# Side-chain replacements in a minibinder against BadM/Rrf15

The target is BadM/Rrf15, a transcriptional regulator from Acidocella.

Target sequence: MLSQKCKYALQALMVLARENSDQLLLVSEIAERENLPKKFLEAILLELNRNGLVRSRRGRGGGYALAKPADLITFGQVIRIMDGALAPLACVSVNYYRRCDECRDEQACEIRRVMRRVRDAIANELDGTSLAKALADGKLPAEISA

Starting binder, 80 residues: GSEAFLRSMLRNGLPYYVEENRGRADADEFRRIFEEEFEDYERRRGVSEEFRESFERLLREQLRELREVIRREREEARRR

Backbone model:
Amino acid sequence: MLSQKCKYALQALMVLARENSDQLLLVSEIAERENLPKKFLEAILLELNRNGLVRSRRGRGGGYALAKPADLITFGQVIRIMDGALAPLACVSVNYYRRCDECRDEQACEIRRVMRRVRDAIANELDGTSLAKALADGKLPAEISA
Amino acid sequence: GSEAFLRSMLRNGLPYYVEENRGRADADEFRRIFEEEFEDYERRRGVSEEFRESFERLLREQLRELREVIRREREEARRR
Repeated sequence: MLSQKCKYALQALMVLARENSDQLLLVSEIAERENLPKKFLEAILLELNRNGLVRSRRGRGGGYALAKPADLITFGQVIRIMDGALAPLACVSVNYYRRCDECRDEQACEIRRVMRRVRDAIANELDGTSLAKALADGKLPAEISA
Repeated sequence: GSEAFLRSMLRNGLPYYVEENRGRADADEFRRIFEEEFEDYERRRGVSEEFRESFERLLREQLRELREVIRREREEARRR
């Protein structure tokens, strides 16, 4: 469902978000934490940089950091940038709608309405979940305010 | 866990490589990428003979899988 590229992009962004600093991380440091070859990770980081999600410094000791605060980058944004759309819901895909350009079957229209609501709920969750929120949620056993 | 690390890196790398190179995957390119990663790791950390042998074995296993993917892609293309 989620592409490999998008999965590793999110993982790289979470590594950068955990550093919670202006300090740049070397590609090698990120690659070791993800268990992914540096060459593959470099391609991913370049695409994230082109899309304004990470910043980089050239030269000796160069590295990567988030381009903006972790609370301003959402999972929905990243997925749309890397995969185009929130296409995890193939059953509500453009192809399904194109096959049924006229609603000849009332049950099929009802199913599409339900599945559209599911898609919207997933999108709302992903768009409401920043990198910072995901880190905070991962550190707490439940949603308990401290 | 040195062998667990190698297995993880190779397992993570193969699906990514296949996805990014659909229709144009090259087993020699994949081999070179991972051999370069291993050589860089070896220079930085040093490796035992056992670790090197594990890498070579695991890489060979992943290359067999990649060649099967390439074969299937060629077979599918011919049927069109």

The site includes target Ser3, Gln4, Lys5 and Tyr8 near the amino terminus, a loop from Asn35 to Pro37, and flanking helices carrying Glu32, Glu34, Lys38, Lys39, Phe40 and Ile44. The binder meets it with two helices.

All structures here are computed, and each change in binding is a prediction about the modelled interface, with nothing measured. Every mutant is made from the best design so far, initially the starting binder. Below, residues belong to the binder unless marked as the target's.

## Met9 to Tyr

Problem: What is Met9 to Tyr likely to do to binding?

Solution: Likely diminish it, so Met9 stays. From the first helix, methionine rests against target Asn35 and Pro37. Tyrosine also reaches target Leu36, but Ser8 loses its hold on target Asn35, and Asn12 loses a hydrogen bond to target Tyr8. The rigid ring may displace these neighbours.

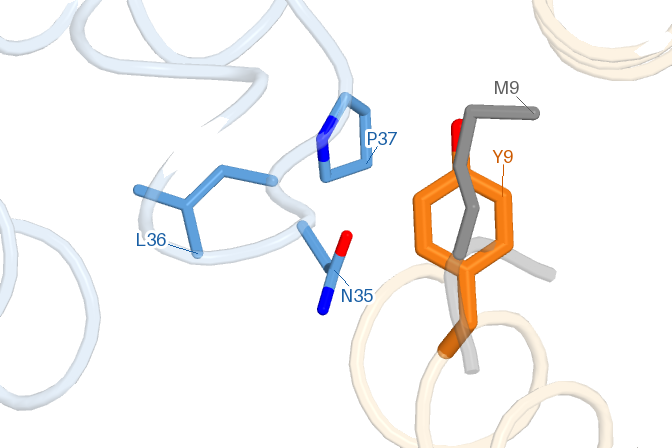
Met9 to Tyr, with the old side chain gray, the new one orange, and target Asn35, Leu36 and Pro37 blue. Throughout, dashed lines are the polar contacts of just the one model drawn; a bond that most other predictions lack is treated as absent in the text.

## Tyr16 to Glu

Problem: Should the Tyr16 to Glu mutant bind worse than the best design so far?

Solution: Yes, it is predicted to bind far worse and is dropped. Tyr16, in the first helix, lies among target Gln4, Lys5, Tyr8, Phe40 and Ile44. With glutamate, the binder cannot be placed reliably. A charged group probably makes a poor substitute for a broad ring against this partly hydrophobic patch.

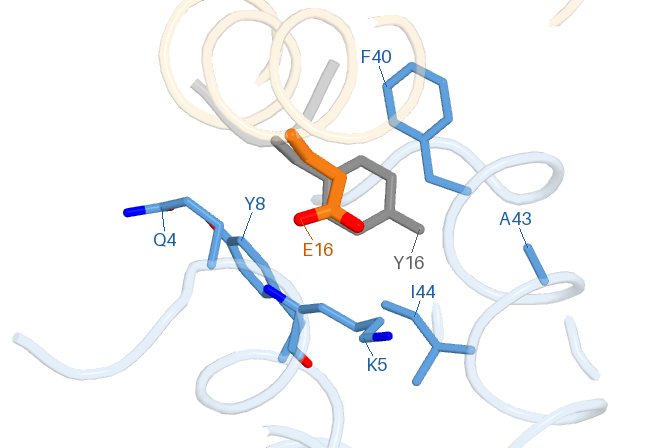
Tyr16 to Glu, overlaid on the earlier pose, with target Gln4, Lys5, Tyr8, Phe40 and Ile44.

## Asn12 to Ile

Problem: Say what Asn12 to Ile does to the interaction.

Solution: It greatly loosens the predicted interaction, so Asn12 stays. This first-helix asparagine hydrogen bonds to target Tyr8 and to the backbone of target Glu34 and Asn35. The mutant's position is uncertain, but isoleucine's side chain cannot form hydrogen bonds, which may explain the loss.

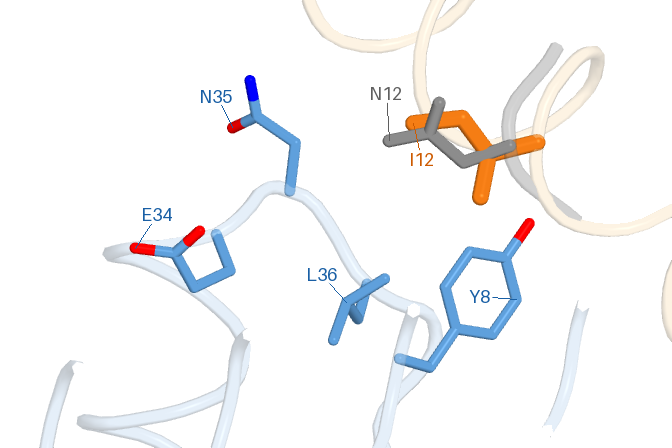
Asn12 to Ile beside target Tyr8, Glu34, Asn35 and Leu36.

## Gly13 to Thr

Problem: How is Gly13 to Thr likely to affect binding?

Solution: It is expected to diminish it sharply, and Gly13 remains. In the first helix, glycine only grazes target Leu36 and Phe40. Threonine meets target Pro37 and Phe40 and adds a backbone hydrogen bond to target Tyr8. However, Asn12 loses packing and a hydrogen bond with that tyrosine, and Ser8 loses packing against target Asn35. There seems to be little room for a side chain.

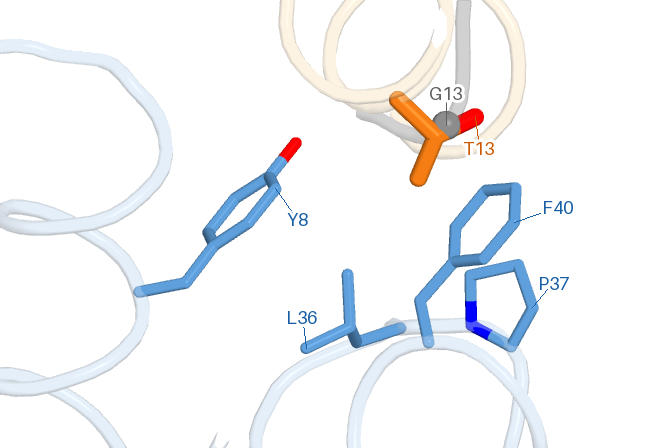
Gly13 to Thr with target Tyr8, Leu36, Pro37 and Phe40.

## Gly1 to Arg and Glu37 to Asp

Problem: Should Gly1 to Arg with Glu37 to Asp make binding worse?

Solution: No, it is predicted to be better, and both replacements are carried forward. Position 1, in a loop, has no lasting target contact before or after. In the second helix, the shorter Asp37 keeps glutamate's contact with target Pro37 and its hydrogen bond to the backbone of target Lys38, but loses packing against that lysine. These contacts do not explain the gain, and neither replacement can be credited alone.

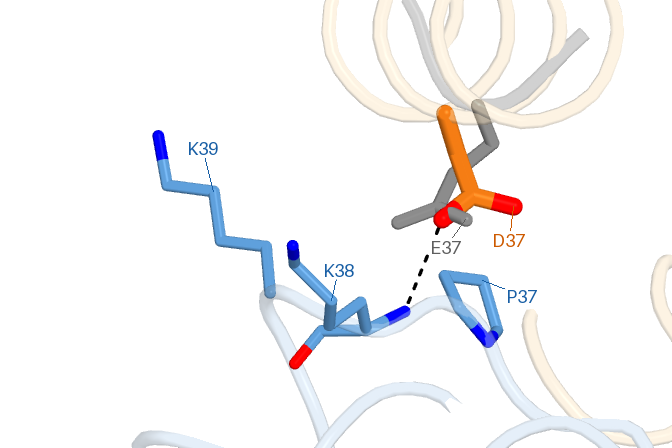
Glu37 to Asp beside target Pro37, Lys38 and Lys39.

## Gly13 to Leu and Asp40 to Gln

Problem: Say what Gly13 to Leu with Asp40 to Gln does to the interaction.

Solution: The pair greatly loosens the modelled interaction and is discarded. Beforehand, Gly13 brushes target Leu36 and Phe40, and second-helix Asp40 brushes target Lys38. Afterwards, no dependable arrangement emerges. Crowding at position 13 would fit the threonine result, though losing a negative charge near the lysine may contribute.

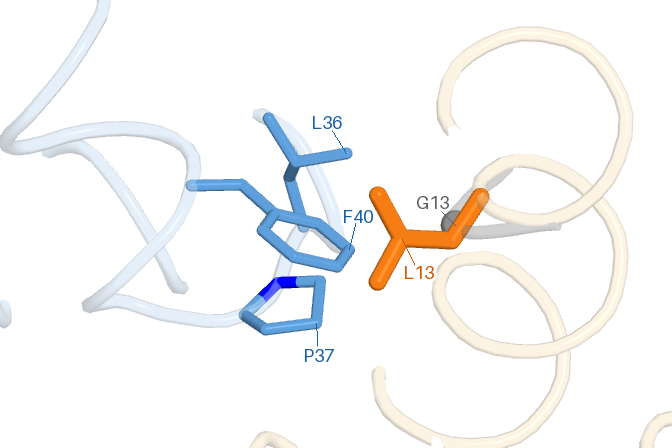
Gly13 to Leu, overlaid on the earlier pose, with target Leu36, Pro37 and Phe40.

## Met9 to Trp

Problem: What is Met9 to Trp likely to do to binding?

Solution: Likely diminish it, so methionine is retained. Met9 now lies against target Asn35, Leu36 and Pro37. Tryptophan does too, and Asn12 gains a backbone hydrogen bond to target Tyr8. The contacts leave the decline unexplained, although tyrosine also suggests that large rings fit this loop less well.

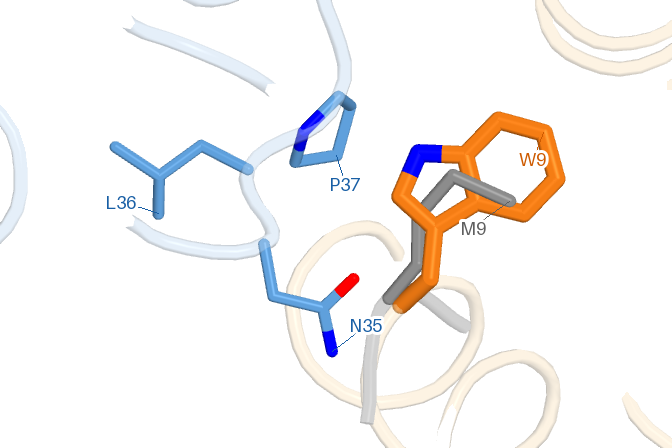
Met9 to Trp beside target Asn35, Leu36 and Pro37.

## Glu19 to Ile

Problem: Should the Glu19 to Ile mutant bind worse than the best design so far?

Solution: Yes, far worse by prediction, so Glu19 stays. From the first helix, glutamate touches target Ser3 and Gln4 and hydrogen bonds to the backbone of target Gln4 and Lys5. Its carboxylate probably caps the exposed amide groups where that target helix begins. Isoleucine cannot do this, and the mutant's placement is unresolved.

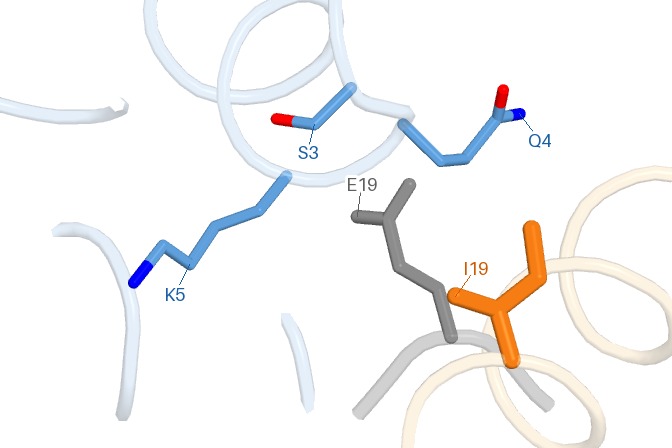
Glu19 to Ile with target Ser3, Gln4 and Lys5.

## Pro15 to Gln and Glu19 to Trp

Problem: Say how Pro15 to Gln with Glu19 to Trp affects the interaction.

Solution: The computed interaction loosens, and neither is kept. In the first helix, Gln15 touches target Gln4 as proline does. Trp19 still rests on target Ser3 and Gln4 but lacks glutamate's hydrogen bonds to the backbone. That is a plausible cause, though the two effects cannot be separated.

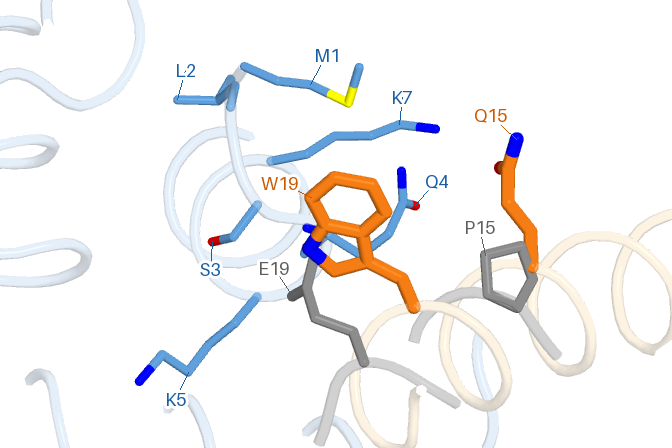
Pro15 to Gln and Glu19 to Trp near target Ser3, Gln4 and Lys5.

## Tyr16 to Ser

Problem: What is Tyr16 to Ser likely to do to binding?

Solution: Likely diminish it greatly, so Tyr16 remains. The mutant yields no trustworthy complex. Serine keeps a hydroxyl but is too short to span target Gln4, Lys5, Tyr8, Phe40 and Ile44 as tyrosine does. Together with the glutamate result, this suggests that the ring matters.

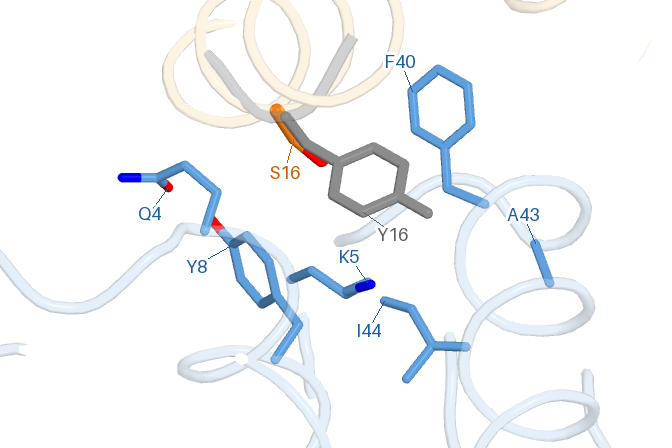
Tyr16 to Ser, overlaid on the earlier pose, with target Gln4, Lys5, Tyr8, Phe40 and Ile44.

## Met9 to Ile and Ile33 to Glu

Problem: Should Met9 to Ile with Ile33 to Glu make binding worse?

Solution: Yes, predicted binding is far worse, and both are dropped. Met9 covers the target loop, while second-helix Ile33 lies against target Lys39 and Phe40. The mutant's contacts are uncertain. Branching at position 9 could disturb the fit, as could a charge beside the target's phenylalanine.

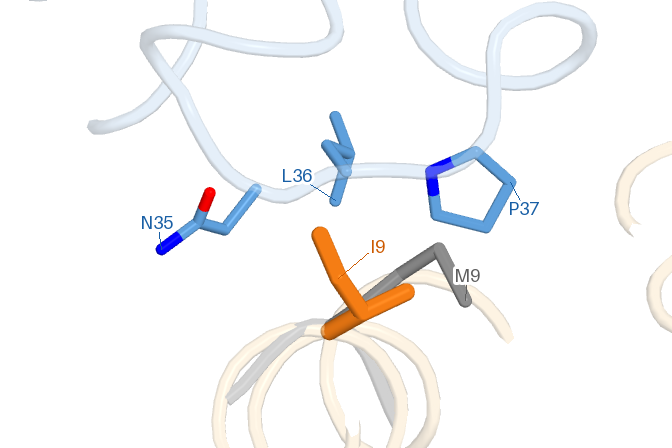
Met9 to Ile, overlaid on the earlier pose, with target Asn35, Leu36 and Pro37.

## Glu19 to Tyr

Problem: Say what Glu19 to Tyr does to the interaction.

Solution: It greatly loosens the predicted interaction and is not kept. Glutamate's hold on target Ser3, Gln4 and Lys5 gives way to no persistent contact. Met9 also loses target Leu36, and Asn12 loses hydrogen bonds to target Tyr8 and the Asn35 backbone. Glu19 may therefore help seat the whole first helix.

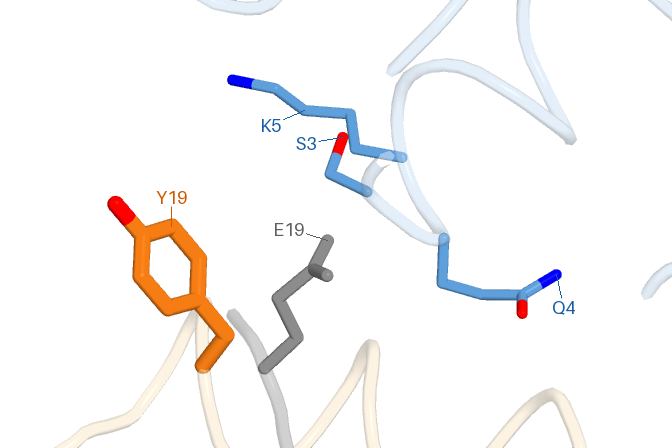
Glu19 to Tyr with target Ser3, Gln4 and Lys5.

## Met9 to Gly

Problem: How is Met9 to Gly likely to affect binding?

Solution: It is expected to diminish it sharply, so Met9 stays. Packing across the loop is reduced to glancing contact with target Tyr8, Asn35 and Pro37. Asn12 loses hydrogen bonds to target Tyr8 and Asn35 and takes over from Pro15 in touching target Gln4, while Gly13 gains a backbone hydrogen bond to target Tyr8. The helix appears to shift without methionine's support.

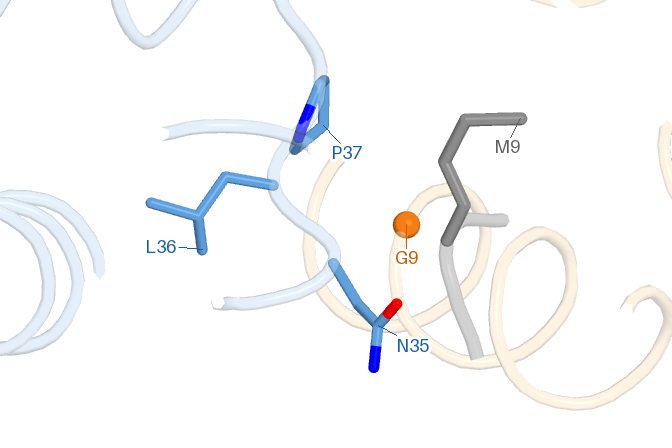
Met9 to Gly beside target Asn35, Leu36 and Pro37.

## Met9 to Leu and Glu19 to Tyr

Problem: Should a mutant with Met9 to Leu and Glu19 to Tyr bind worse?

Solution: Yes, it is computed to bind far worse and is set aside. Leu9 preserves the contacts with target Asn35, Leu36 and Pro37, whereas Tyr19 loses glutamate's hydrogen bonds and only skims target Ser3. Tyrosine alone already causes a large predicted loss, so this says little about leucine.

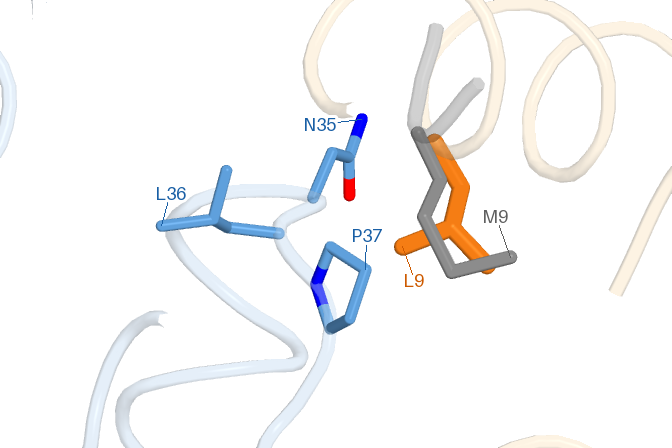
Met9 to Leu beside target Asn35, Leu36 and Pro37.

## Asn12 to His and Phe34 to Met

Problem: Say what Asn12 to His with Phe34 to Met does to the interaction.

Solution: Nothing notable; the modelled interaction holds, and the best design so far is unchanged. His12 hydrogen bonds with target Tyr8 and Asn35 and touches target Leu36, but lacks asparagine's bond to target Glu34. In the second helix, Met34 covers target Pro37 and Phe40 as phenylalanine does. Phe30 gains contact with target Phe40, and Asp37 adds contacts with target Lys38 and Lys39, while Met9 loses target Leu36. Gains and losses may cancel.

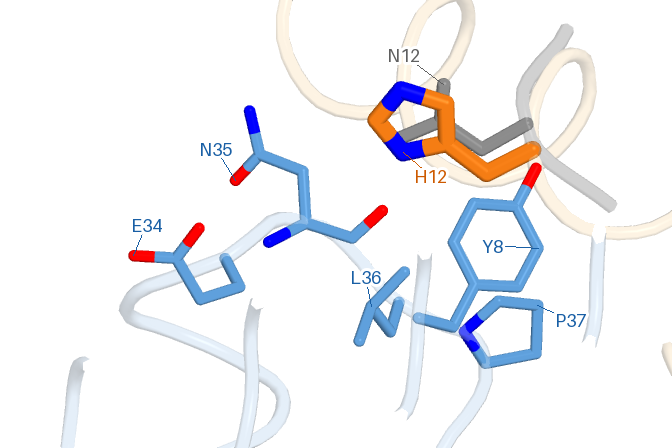
Asn12 to His with target Tyr8, Glu34, Asn35, Leu36 and Pro37.

## Glu19 to Tyr and Arg44 to Leu

Problem: What are Glu19 to Tyr and Arg44 to Leu likely to do to binding?

Solution: Likely diminish it greatly, so neither is retained. No reliable binding geometry emerges. Leucine cannot make the salt bridge from second-helix Arg44 to target Glu32, but losing Glu19's hydrogen bonds to the target backbone could be enough to explain the result.

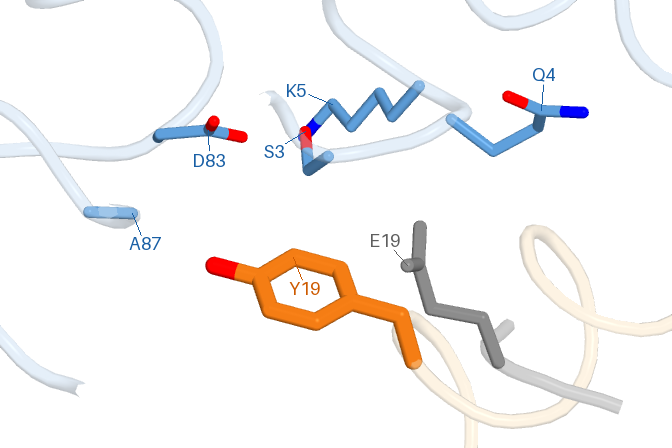
Glu19 to Tyr with target Ser3, Gln4, Lys5, Asp83 and Ala87.

## Pro15 to Leu

Problem: Should the Pro15 to Leu mutant bind worse than the best design so far?

Solution: No, it is predicted to bind better, and Leu15 is carried forward. Both side chains touch target Gln4. Asn12 gains a backbone hydrogen bond to target Tyr8 and contact with target Leu36, and Tyr41 reaches target Glu32. Meanwhile, Tyr16 leaves target Gln4 and Asp37 leaves target Pro37. Leucine suits a helix better than proline and may let this one settle. Glutamine might too, but it appears only alongside the loss of Glu19.

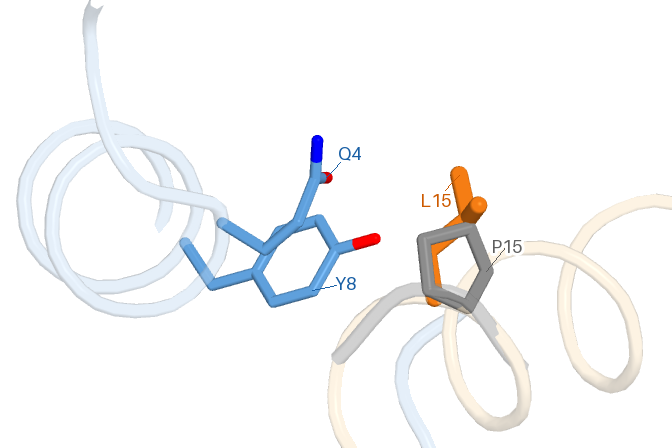
Pro15 to Leu beside target Gln4 and Tyr8.

## Phe34 to Met

Problem: Say what Phe34 to Met alone does to the interaction.

Solution: It tightens the predicted interaction and is carried forward. Methionine keeps the contacts with target Pro37 and Phe40. Asp37 gains packing against target Pro37 and Lys38 and a hydrogen bond to the backbone of target Lys39. Both Met34 mutants show these added lysine contacts, suggesting that a flexible side chain lets the second helix fit more closely.

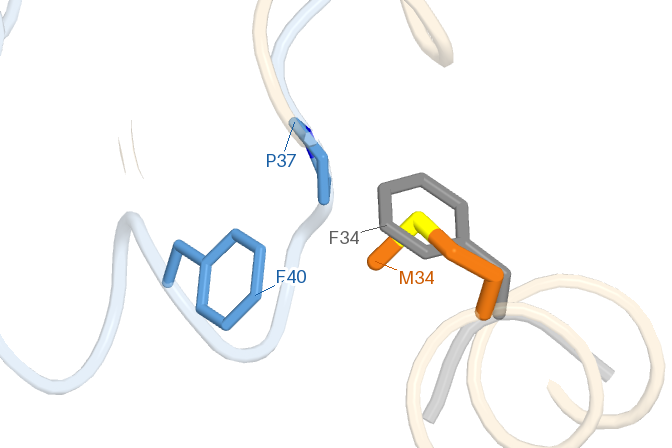
Phe34 to Met beside target Pro37 and Phe40.

## Arg1 to His and Glu19 to Asn

Problem: What are Arg1 to His and Glu19 to Asn likely to do to binding?

Solution: Likely diminish it, so neither is kept. Arg1 by now forms a salt bridge with target Glu32, whereas histidine finds no stable partner. The shorter, neutral Asn19 only grazes target Ser3 and Gln4, without glutamate's hydrogen bonds. Either loss could matter.

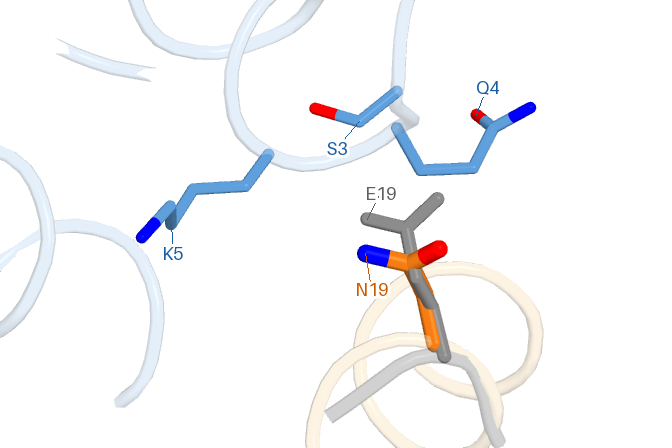
Glu19 to Asn with target Ser3, Gln4 and Lys5.

## What this target wants from a binder

The overall best design combines Gly1 to Arg, Pro15 to Leu, Phe34 to Met and Glu37 to Asp. It is predicted to bind far better than the start, with a confidently modelled interface.

Final sequence: RSEAFLRSMLRNGLLYYVEENRGRADADEFRRIMEEDFEDYERRRGVSEEFRESFERLLREQLRELREVIRREREEARRR

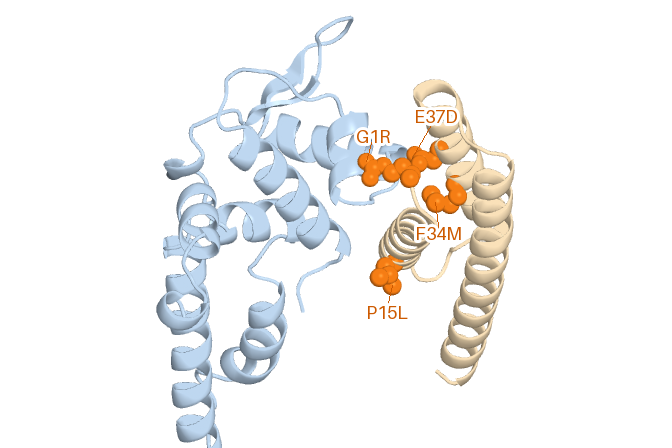
The final complex, with the target pale blue, the binder pale orange and side chains that differ from the start as orange spheres.

On the first helix, the predictions favor an aromatic Tyr16 against target Tyr8, Phe40 and Ile44, and a Glu19 carboxylate reaching the backbone of target Gln4 and Lys5. Along the target loop, they favor flexible, hydrophobic Met9, tiny Gly13 and a hydrogen-bonding residue at position 12, where asparagine serves and histidine is tolerated alongside Met34. Leucine is preferred to proline at position 15.

On the second helix, they favor hydrophobic packing around target Pro37 and Phe40, with Met34 next to Ile33. The best model also has Asp37 bonded to the backbone of target Lys38 and Lys39, acidic Asp40 and Glu36 paired with those lysines, and Arg1, Arg44 and Arg45 around target Glu32, though no mutant isolates their contributions.

The predictions disfavor bulk at position 13, large rings or glycine at 9, isoleucine at 12, and giving up the Tyr16 ring or the Glu19 carboxylate. They also caution against gaining a local contact at the cost of neighbouring hydrogen bonds.